# Substitutions in a minibinder against a DUF1642 domain-containing protein

Our target, a DUF1642 domain-containing protein, is represented by this sequence: MAEKKNNATKSDVAAAQAAQKIPKAEKKPLDKFGKKEVFKASDKVEYTFQFPGTRAAQAILDESKNGYGVIVDSVYYERIMKDVIVEPLGLDLDYWDEHEGYREVMNAADNFLGGLLN

We start from this 78-residue minibinder: MSRRERQVAMIRRQAEKMAGDFRETSATPEQLAKAELMLQSAIEQGASPRAVRWLIRDLAEVLTAEDIEALIRRLEAQ

Predicted complex (target, then binder):
Amino acid sequence: MAEKKNNATKSDVAAAQAAQKIPKAEKKPLDKFGKKEVFKASDKVEYTFQFPGTRAAQAILDESKNGYGVIVDSVYYERIMKDVIVEPLGLDLDYWDEHEGYREVMNAADNFLGGLLN
Amino acid sequence: MSRRERQVAMIRRQAEKMAGDFRETSATPEQLAKAELMLQSAIEQGASPRAVRWLIRDLAEVLTAEDIEALIRRLEAQ
């Protein structure tokens, strides 16, 4: 009767990990949370991205949308700078009045976030 | 080309990039109406290529390729 090898825990794990890959292949999902990437902008300044986890990343997307479900760039980029770019700290939209690379860094951070949510 | 026409063209280009990602089952009338409002909002606010990419990704979960094509044609005709 008991599903000893896969007991109810496997069913619970699958349900709880709907947003995560089942660890059949290897430990790749473990490397995803907290993963860092250094992006060197064309002006040579380095920006470090860190994946905040699937739940936090999805919240960034959801909370950046207007009432019609369309992302508002300024809200989204502020969240990217707050929760994804971990070095340098304290970035905001005004930072880019004095630093080159606004579009390339925002684009790179977005690609980083979206790639890990794929 | 007007600003609006550029926005609609951007939407079309993104939908074409993702042509293989759309559903097989046609959307309901309610889903189509909501999708049209979402696309109109993106046009009105001048949504960036990135915002359009996320929008089309969301719409691919609901619409078929034929559905999105019909909506885009309507937007182009306006």

Let's walk around the site. A target loop carrying K65, N66, Y68, V70 and I71 lies beside a helical surface that includes L61, D73, Y76, Y77, D110 and G114. The binder's second helix rests along the loop, while its third reaches both the loop and the helices.

We compare each mutant with the running best, beginning with the starting design. Every structure and every effect on binding here is computed, a judgement drawn from a predicted interface rather than a measurement.

## S to R at position 41 and Q to R at position 45

In the binder's second helix, S41 and Q45 both hydrogen-bond to target N66. S41 also touches target Y68, while Q45 meets target V70 and bonds to the backbone of I71.

The result is a large predicted loss, and the mutant cannot be placed reliably on the target. Two long, positive side chains may crowd the loop, though we cannot apportion the blame.

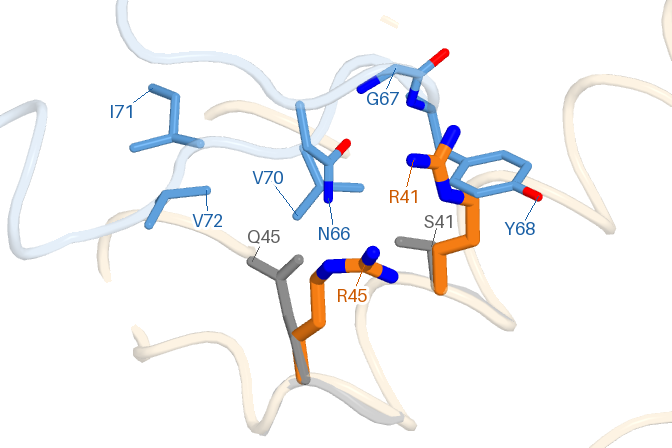
Arginines at 41 and 45, overlaid on the earlier pose near target N66, Y68 and V70, with old side chains gray, new ones orange and target residues blue. Each close-up shows one of several predicted models, with close polar atoms joined by dashes; the discussion ignores those that don't recur across predictions.

## Q to M at position 45

Now Q45 changes alone. This is the glutamine that lies against target V70 and hydrogen-bonds to N66 and the I71 backbone.

We get a predicted gain, and this mutant becomes the running best. M45 gives up the hydrogen bonds and settles against target V70 and V72. Covering those valines with a flexible, nonpolar chain is probably worth more than polar bonds that water can also supply.

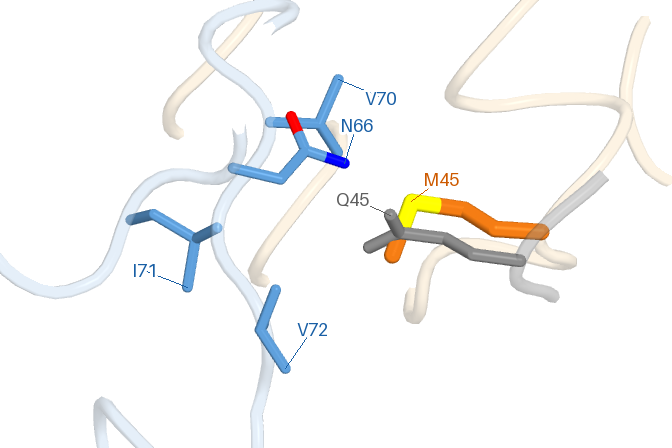
Q to M at position 45, beside target N66, V70, I71 and V72.

## R to K at position 53

Over on the binder's third helix, R53 forms a salt bridge with target D110.

Lysine brings a predicted gain, so we carry it forward. K53 makes the same salt bridge, which leaves the contacts short of an explanation. Perhaps its smaller charged group fits more easily.

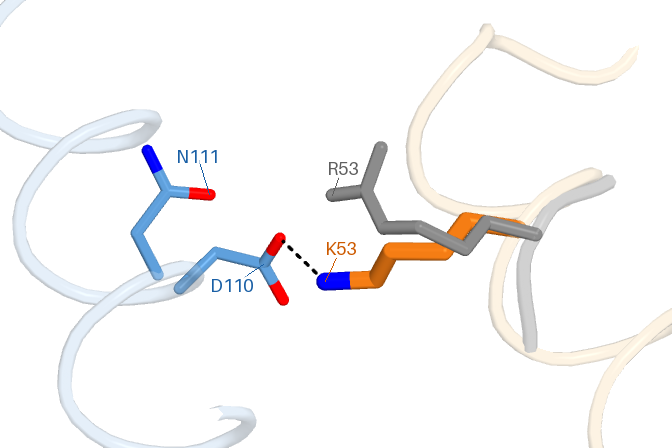
R to K at position 53, near target D110 and N111.

## R to M at position 50 and A to E at position 51

These neighbours sit early in the third helix. In the running best, R50 leans on target D110, and A51 on target I71.

Together the substitutions cause a large predicted loss, leaving no trustworthy pose to inspect. Pressing a charged glutamate against a nonpolar isoleucine could be costly, but this mutant does not separate the two changes.

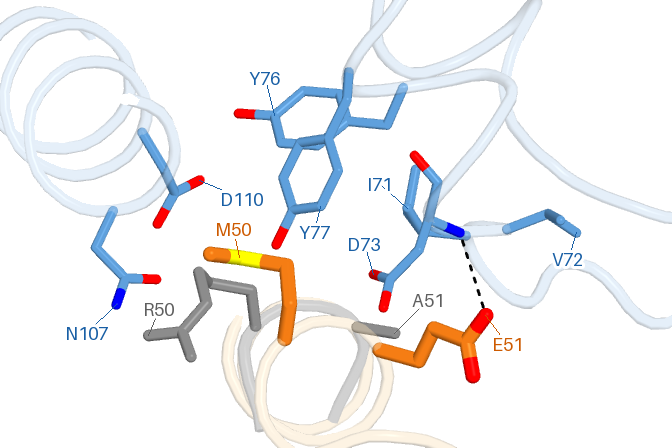
R to M at position 50 and A to E at position 51, with target I71, Y76, Y77 and D110.

## S to E at position 41 and A to S at position 51

At this stage, binder S41 simply rests against target Y68, and A51 against target I71.

Predicted binding is essentially unchanged, and the running best stands. E41 hydrogen-bonds to target N66 and touches Y68 and V70. S51 stays against target I71 and bonds to its backbone. The added bonds may only repay the cost of taking polar groups out of water.

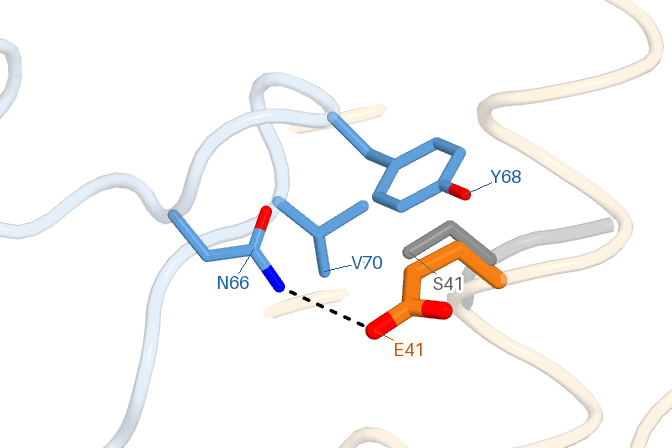
S to E at position 41, alongside target N66, Y68 and V70.

## A to V at position 42 and D to E at position 58

A42, in the second helix, sits against target V70. D58, in the third, makes a salt bridge with target K65.

The pair suffers a large predicted loss, and its placement becomes uncertain. Valine's branch might not fit against the loop, or the longer glutamate might misalign the charge pair. Even chemically modest changes can disrupt a modelled interface.

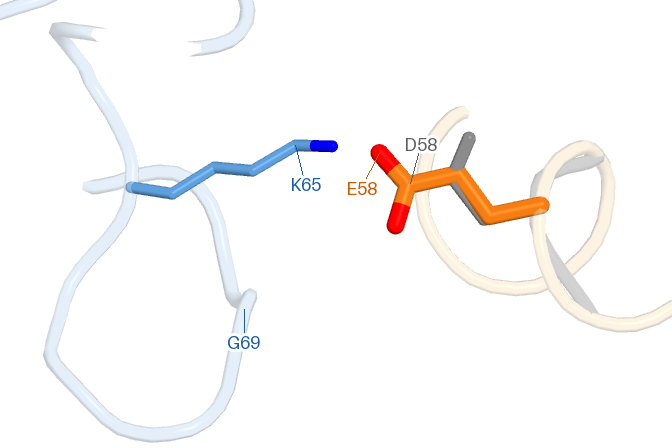
D to E at position 58, overlaid on the earlier pose near target K65 and G69.

## A to M at position 47

A47 lies in the loop between the binder's second and third helices, where it only grazes target V70.

Here the predicted loss is large, and no dependable pose emerges. So slight a contact explains little, although a longer side chain could disturb the turn that positions both helices.

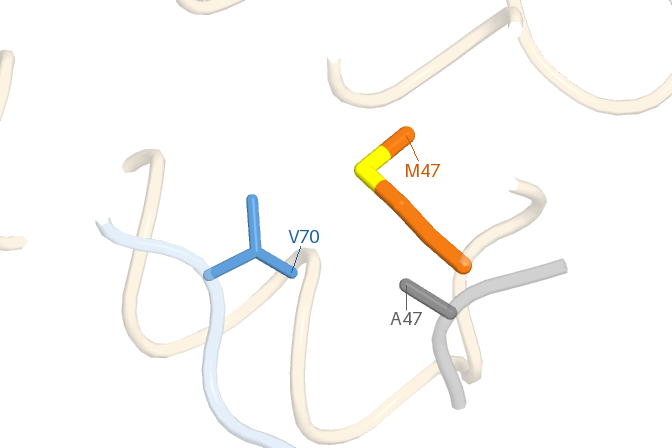
A to M at position 47, with target V70.

## R to E at position 3 and R to M at position 50

R3, in the binder's first helix, has no lasting contact with the target. R50 lies against target D110.

This time we see a large predicted gain, and both substitutions enter the running best. E3 likewise has no steady partner, but M50 nestles among target I71, D73, Y76 and Y77. Methionine plausibly suits that largely aromatic and aliphatic patch, though we cannot exclude a contribution from E3. The result also casts suspicion on E51 in the earlier mutant that carried M50.

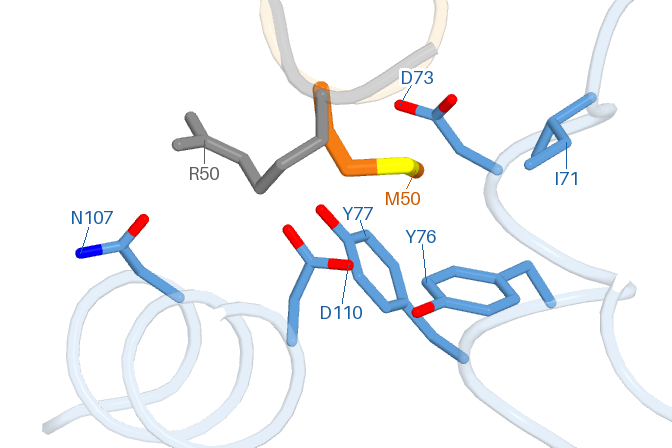
R to M at position 50, among target I71, D73, Y76, Y77 and D110.

## M to W at position 50

We stay with binder M50 and its target partners, I71, D73, Y76 and Y77.

Tryptophan produces a large predicted loss. Of those partners it keeps only Y77, reaching instead to target R103 and N107 and hydrogen-bonding to the latter. The rigid ring seems unable to occupy the space that methionine bends into.

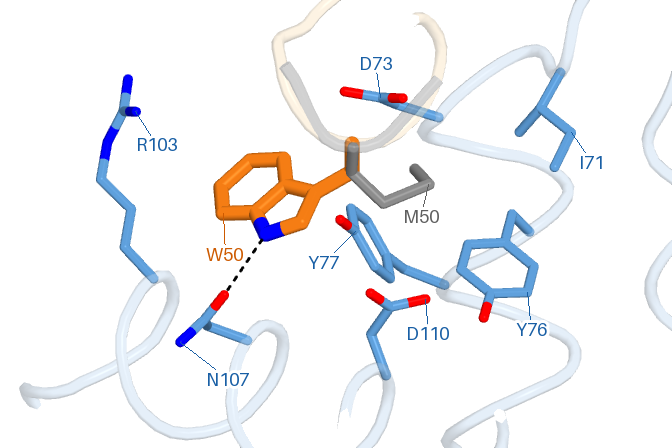
M to W at position 50, with target I71, Y76, Y77, R103 and N107.

## M to K at position 38

M38, in the second helix, just brushes target Y68, G69 and V70.

The prediction hardly moves, so we keep methionine. K38 still skims target Y68 and V70, suggesting a position peripheral enough to leave a charge in water.

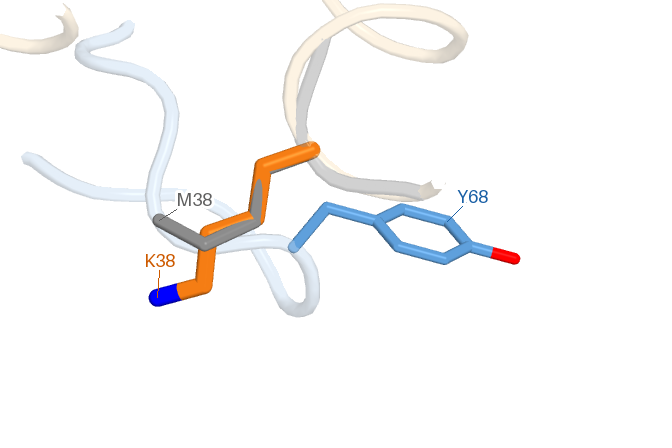
M to K at position 38 near target Y68, with the old binder overlaid on the new pose.

## A to N at position 42 and K to R at position 53

Binder A42 contacts target V70, and K53 pairs with target D110.

A large predicted loss follows. Yet N42 still meets V70 and R53 retains the salt bridge, so the contacts do not account for it. We have already seen arginine fare worse than lysine here, and a larger, polar residue against valine may add to that cost.

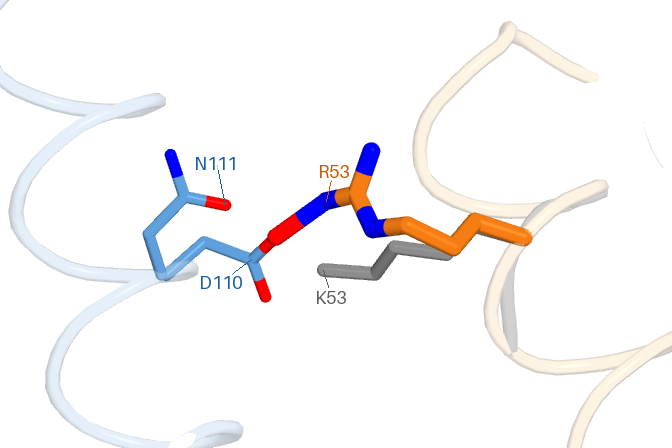
K to R at position 53 near target D110 and N111, with the old binder overlaid on the new pose.

## R to I at position 57

From the third helix, R57 donates a hydrogen bond to the backbone of target G114.

There is no clear predicted gain or loss, and R57 stays. Isoleucine makes no persistent target contact, so the bond it removes apparently contributes little.

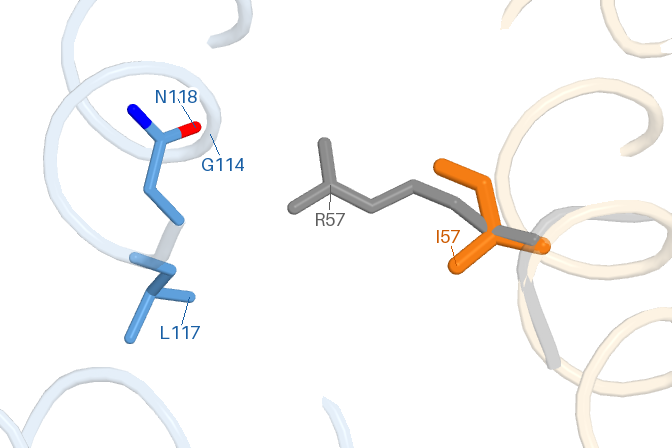
R to I at position 57, near target G114, L117 and N118.

## S to Q at position 41

Back on the second helix, S41 touches target Y68.

This mutant comes out about level in predicted binding and is not carried forward. Q41 touches the same tyrosine, and its extra length presumably finds nothing useful to hold.

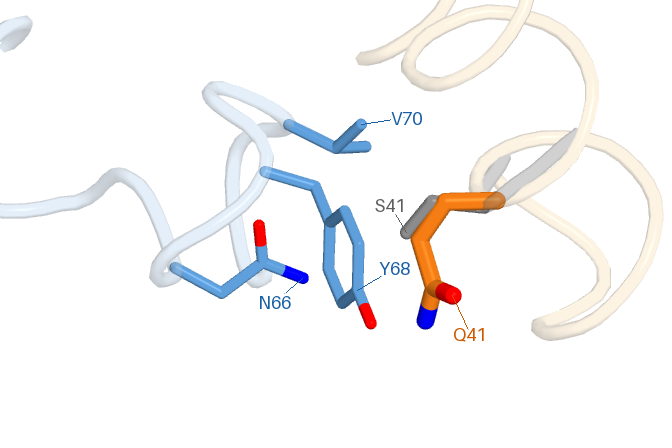
S to Q at position 41, beside target N66, Y68 and V70.

## M to I at position 45 and L to Y at position 55

In the running best, M45 lies against target V70, while L55, in the third helix, has only glancing contact with target G69 and V70.

The combination gives a large predicted loss. The binder shifts, with Y55 now against target V70 and I45 scarcely reaching N66 and V70. The bulky tyrosine may displace the loop contact, or the branched isoleucine may lack methionine's reach.

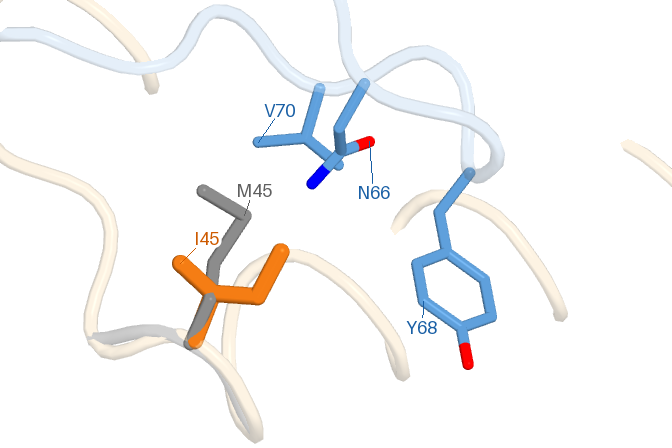
M to I at position 45 near target N66, Y68 and V70, with the old binder overlaid on the new pose.

## W to Q at position 54

W54, in the third helix, spans target L61, I71 and G114 and hydrogen-bonds to D110.

Replacing it leads to a large predicted loss. Q54 holds on to target I71 alone, and binder R57 also loses its bond to target G114. Tryptophan likely serves as an anchor, combining a hydrogen-bond donor with a broad nonpolar face that glutamine cannot match.

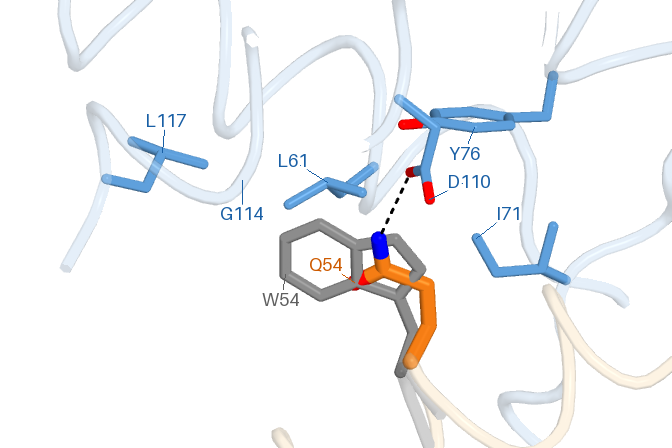
W to Q at position 54, among target L61, I71, D110 and G114.

## M to T at positions 45 and 50

Binder M45 covers target V70, and M50 contacts target I71, D73, Y76 and Y77.

The two threonines register a predicted loss. T45 has no stable target contact, while T50 touches target Y76 and hydrogen-bonds to Y77. Both are probably too short to supply the former packing, though their separate costs are unknown.

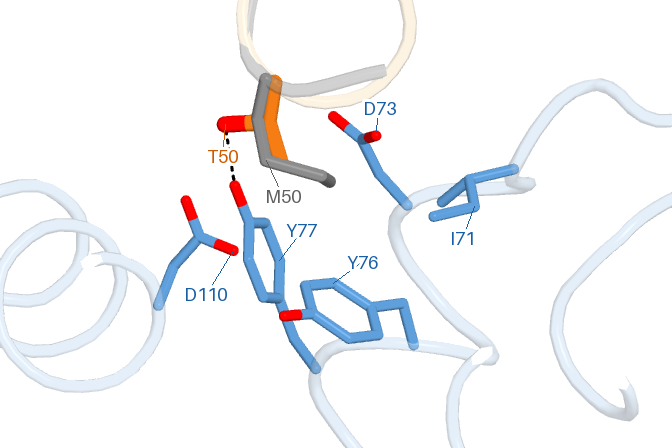
M to T at position 50, with target I71, D73, Y76 and Y77.

## A to F at position 42

Here the only residue to change is binder A42, whose methyl group meets target V70.

For phenylalanine the predicted loss is large, with no reliable binding arrangement. The likeliest reading is a lack of room, which also fits the paired mutants carrying valine or asparagine here.

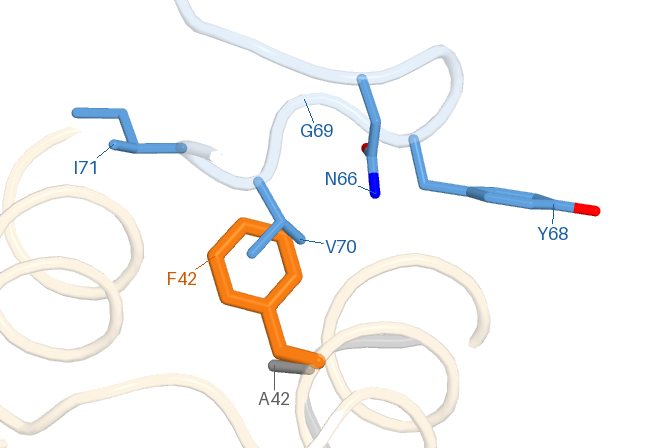
A to F at position 42, overlaid on the earlier pose near target Y68, G69, V70 and I71.

## The overall best design and what this target wants

The overall best carries R to E at position 3, Q to M at position 45, R to M at position 50 and R to K at position 53. It shows a large predicted gain over the start, with a confidently modelled interface.

Its sequence is: MSERERQVAMIRRQAEKMAGDFRETSATPEQLAKAELMLQSAIEMGASPMAVKWLIRDLAEVLTAEDIEALIRRLEAQ

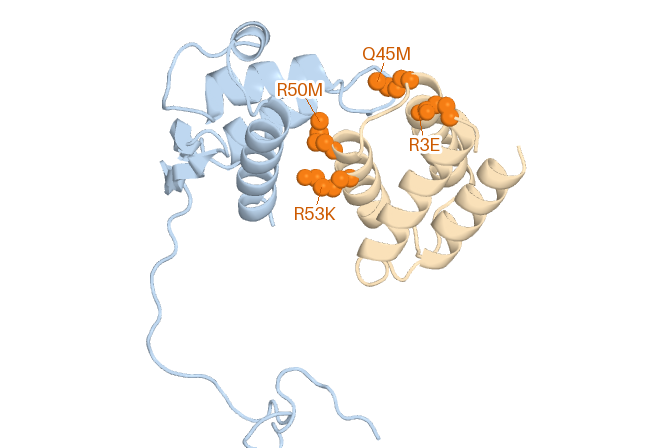
The whole final complex, with the target pale blue, the binder pale orange and the substituted side chains as orange spheres.

So what do the predictions favor? They favor a nonpolar core on the binder: methionine at 45 over target V70, methionine at 50 against target I71, Y76 and Y77, and tryptophan at 54 across target L61, I71 and G114. Beside that core, lysine at 53 is preferred to arginine as the partner for target D110. The best design also retains binder S48 bonded to target D73 and binder D58 paired with target K65, though neither is tested alone.

Small residues appear to suit the close approaches, with alanine at binder positions 42 and 47, and alanine or perhaps serine at 51. Positions 38, 41 and 57 accept some changes without predicted benefit.

The predictions argue against bulk at 42 or 47, tryptophan at 50, and giving up the ring at 54. Less directly, paired substitutions warn against glutamate at 51, arginines at 41 and 45 together, and shortening the interface methionines. Overall, this target seems to reward well-fitted nonpolar side chains more than extra hydrogen bonds.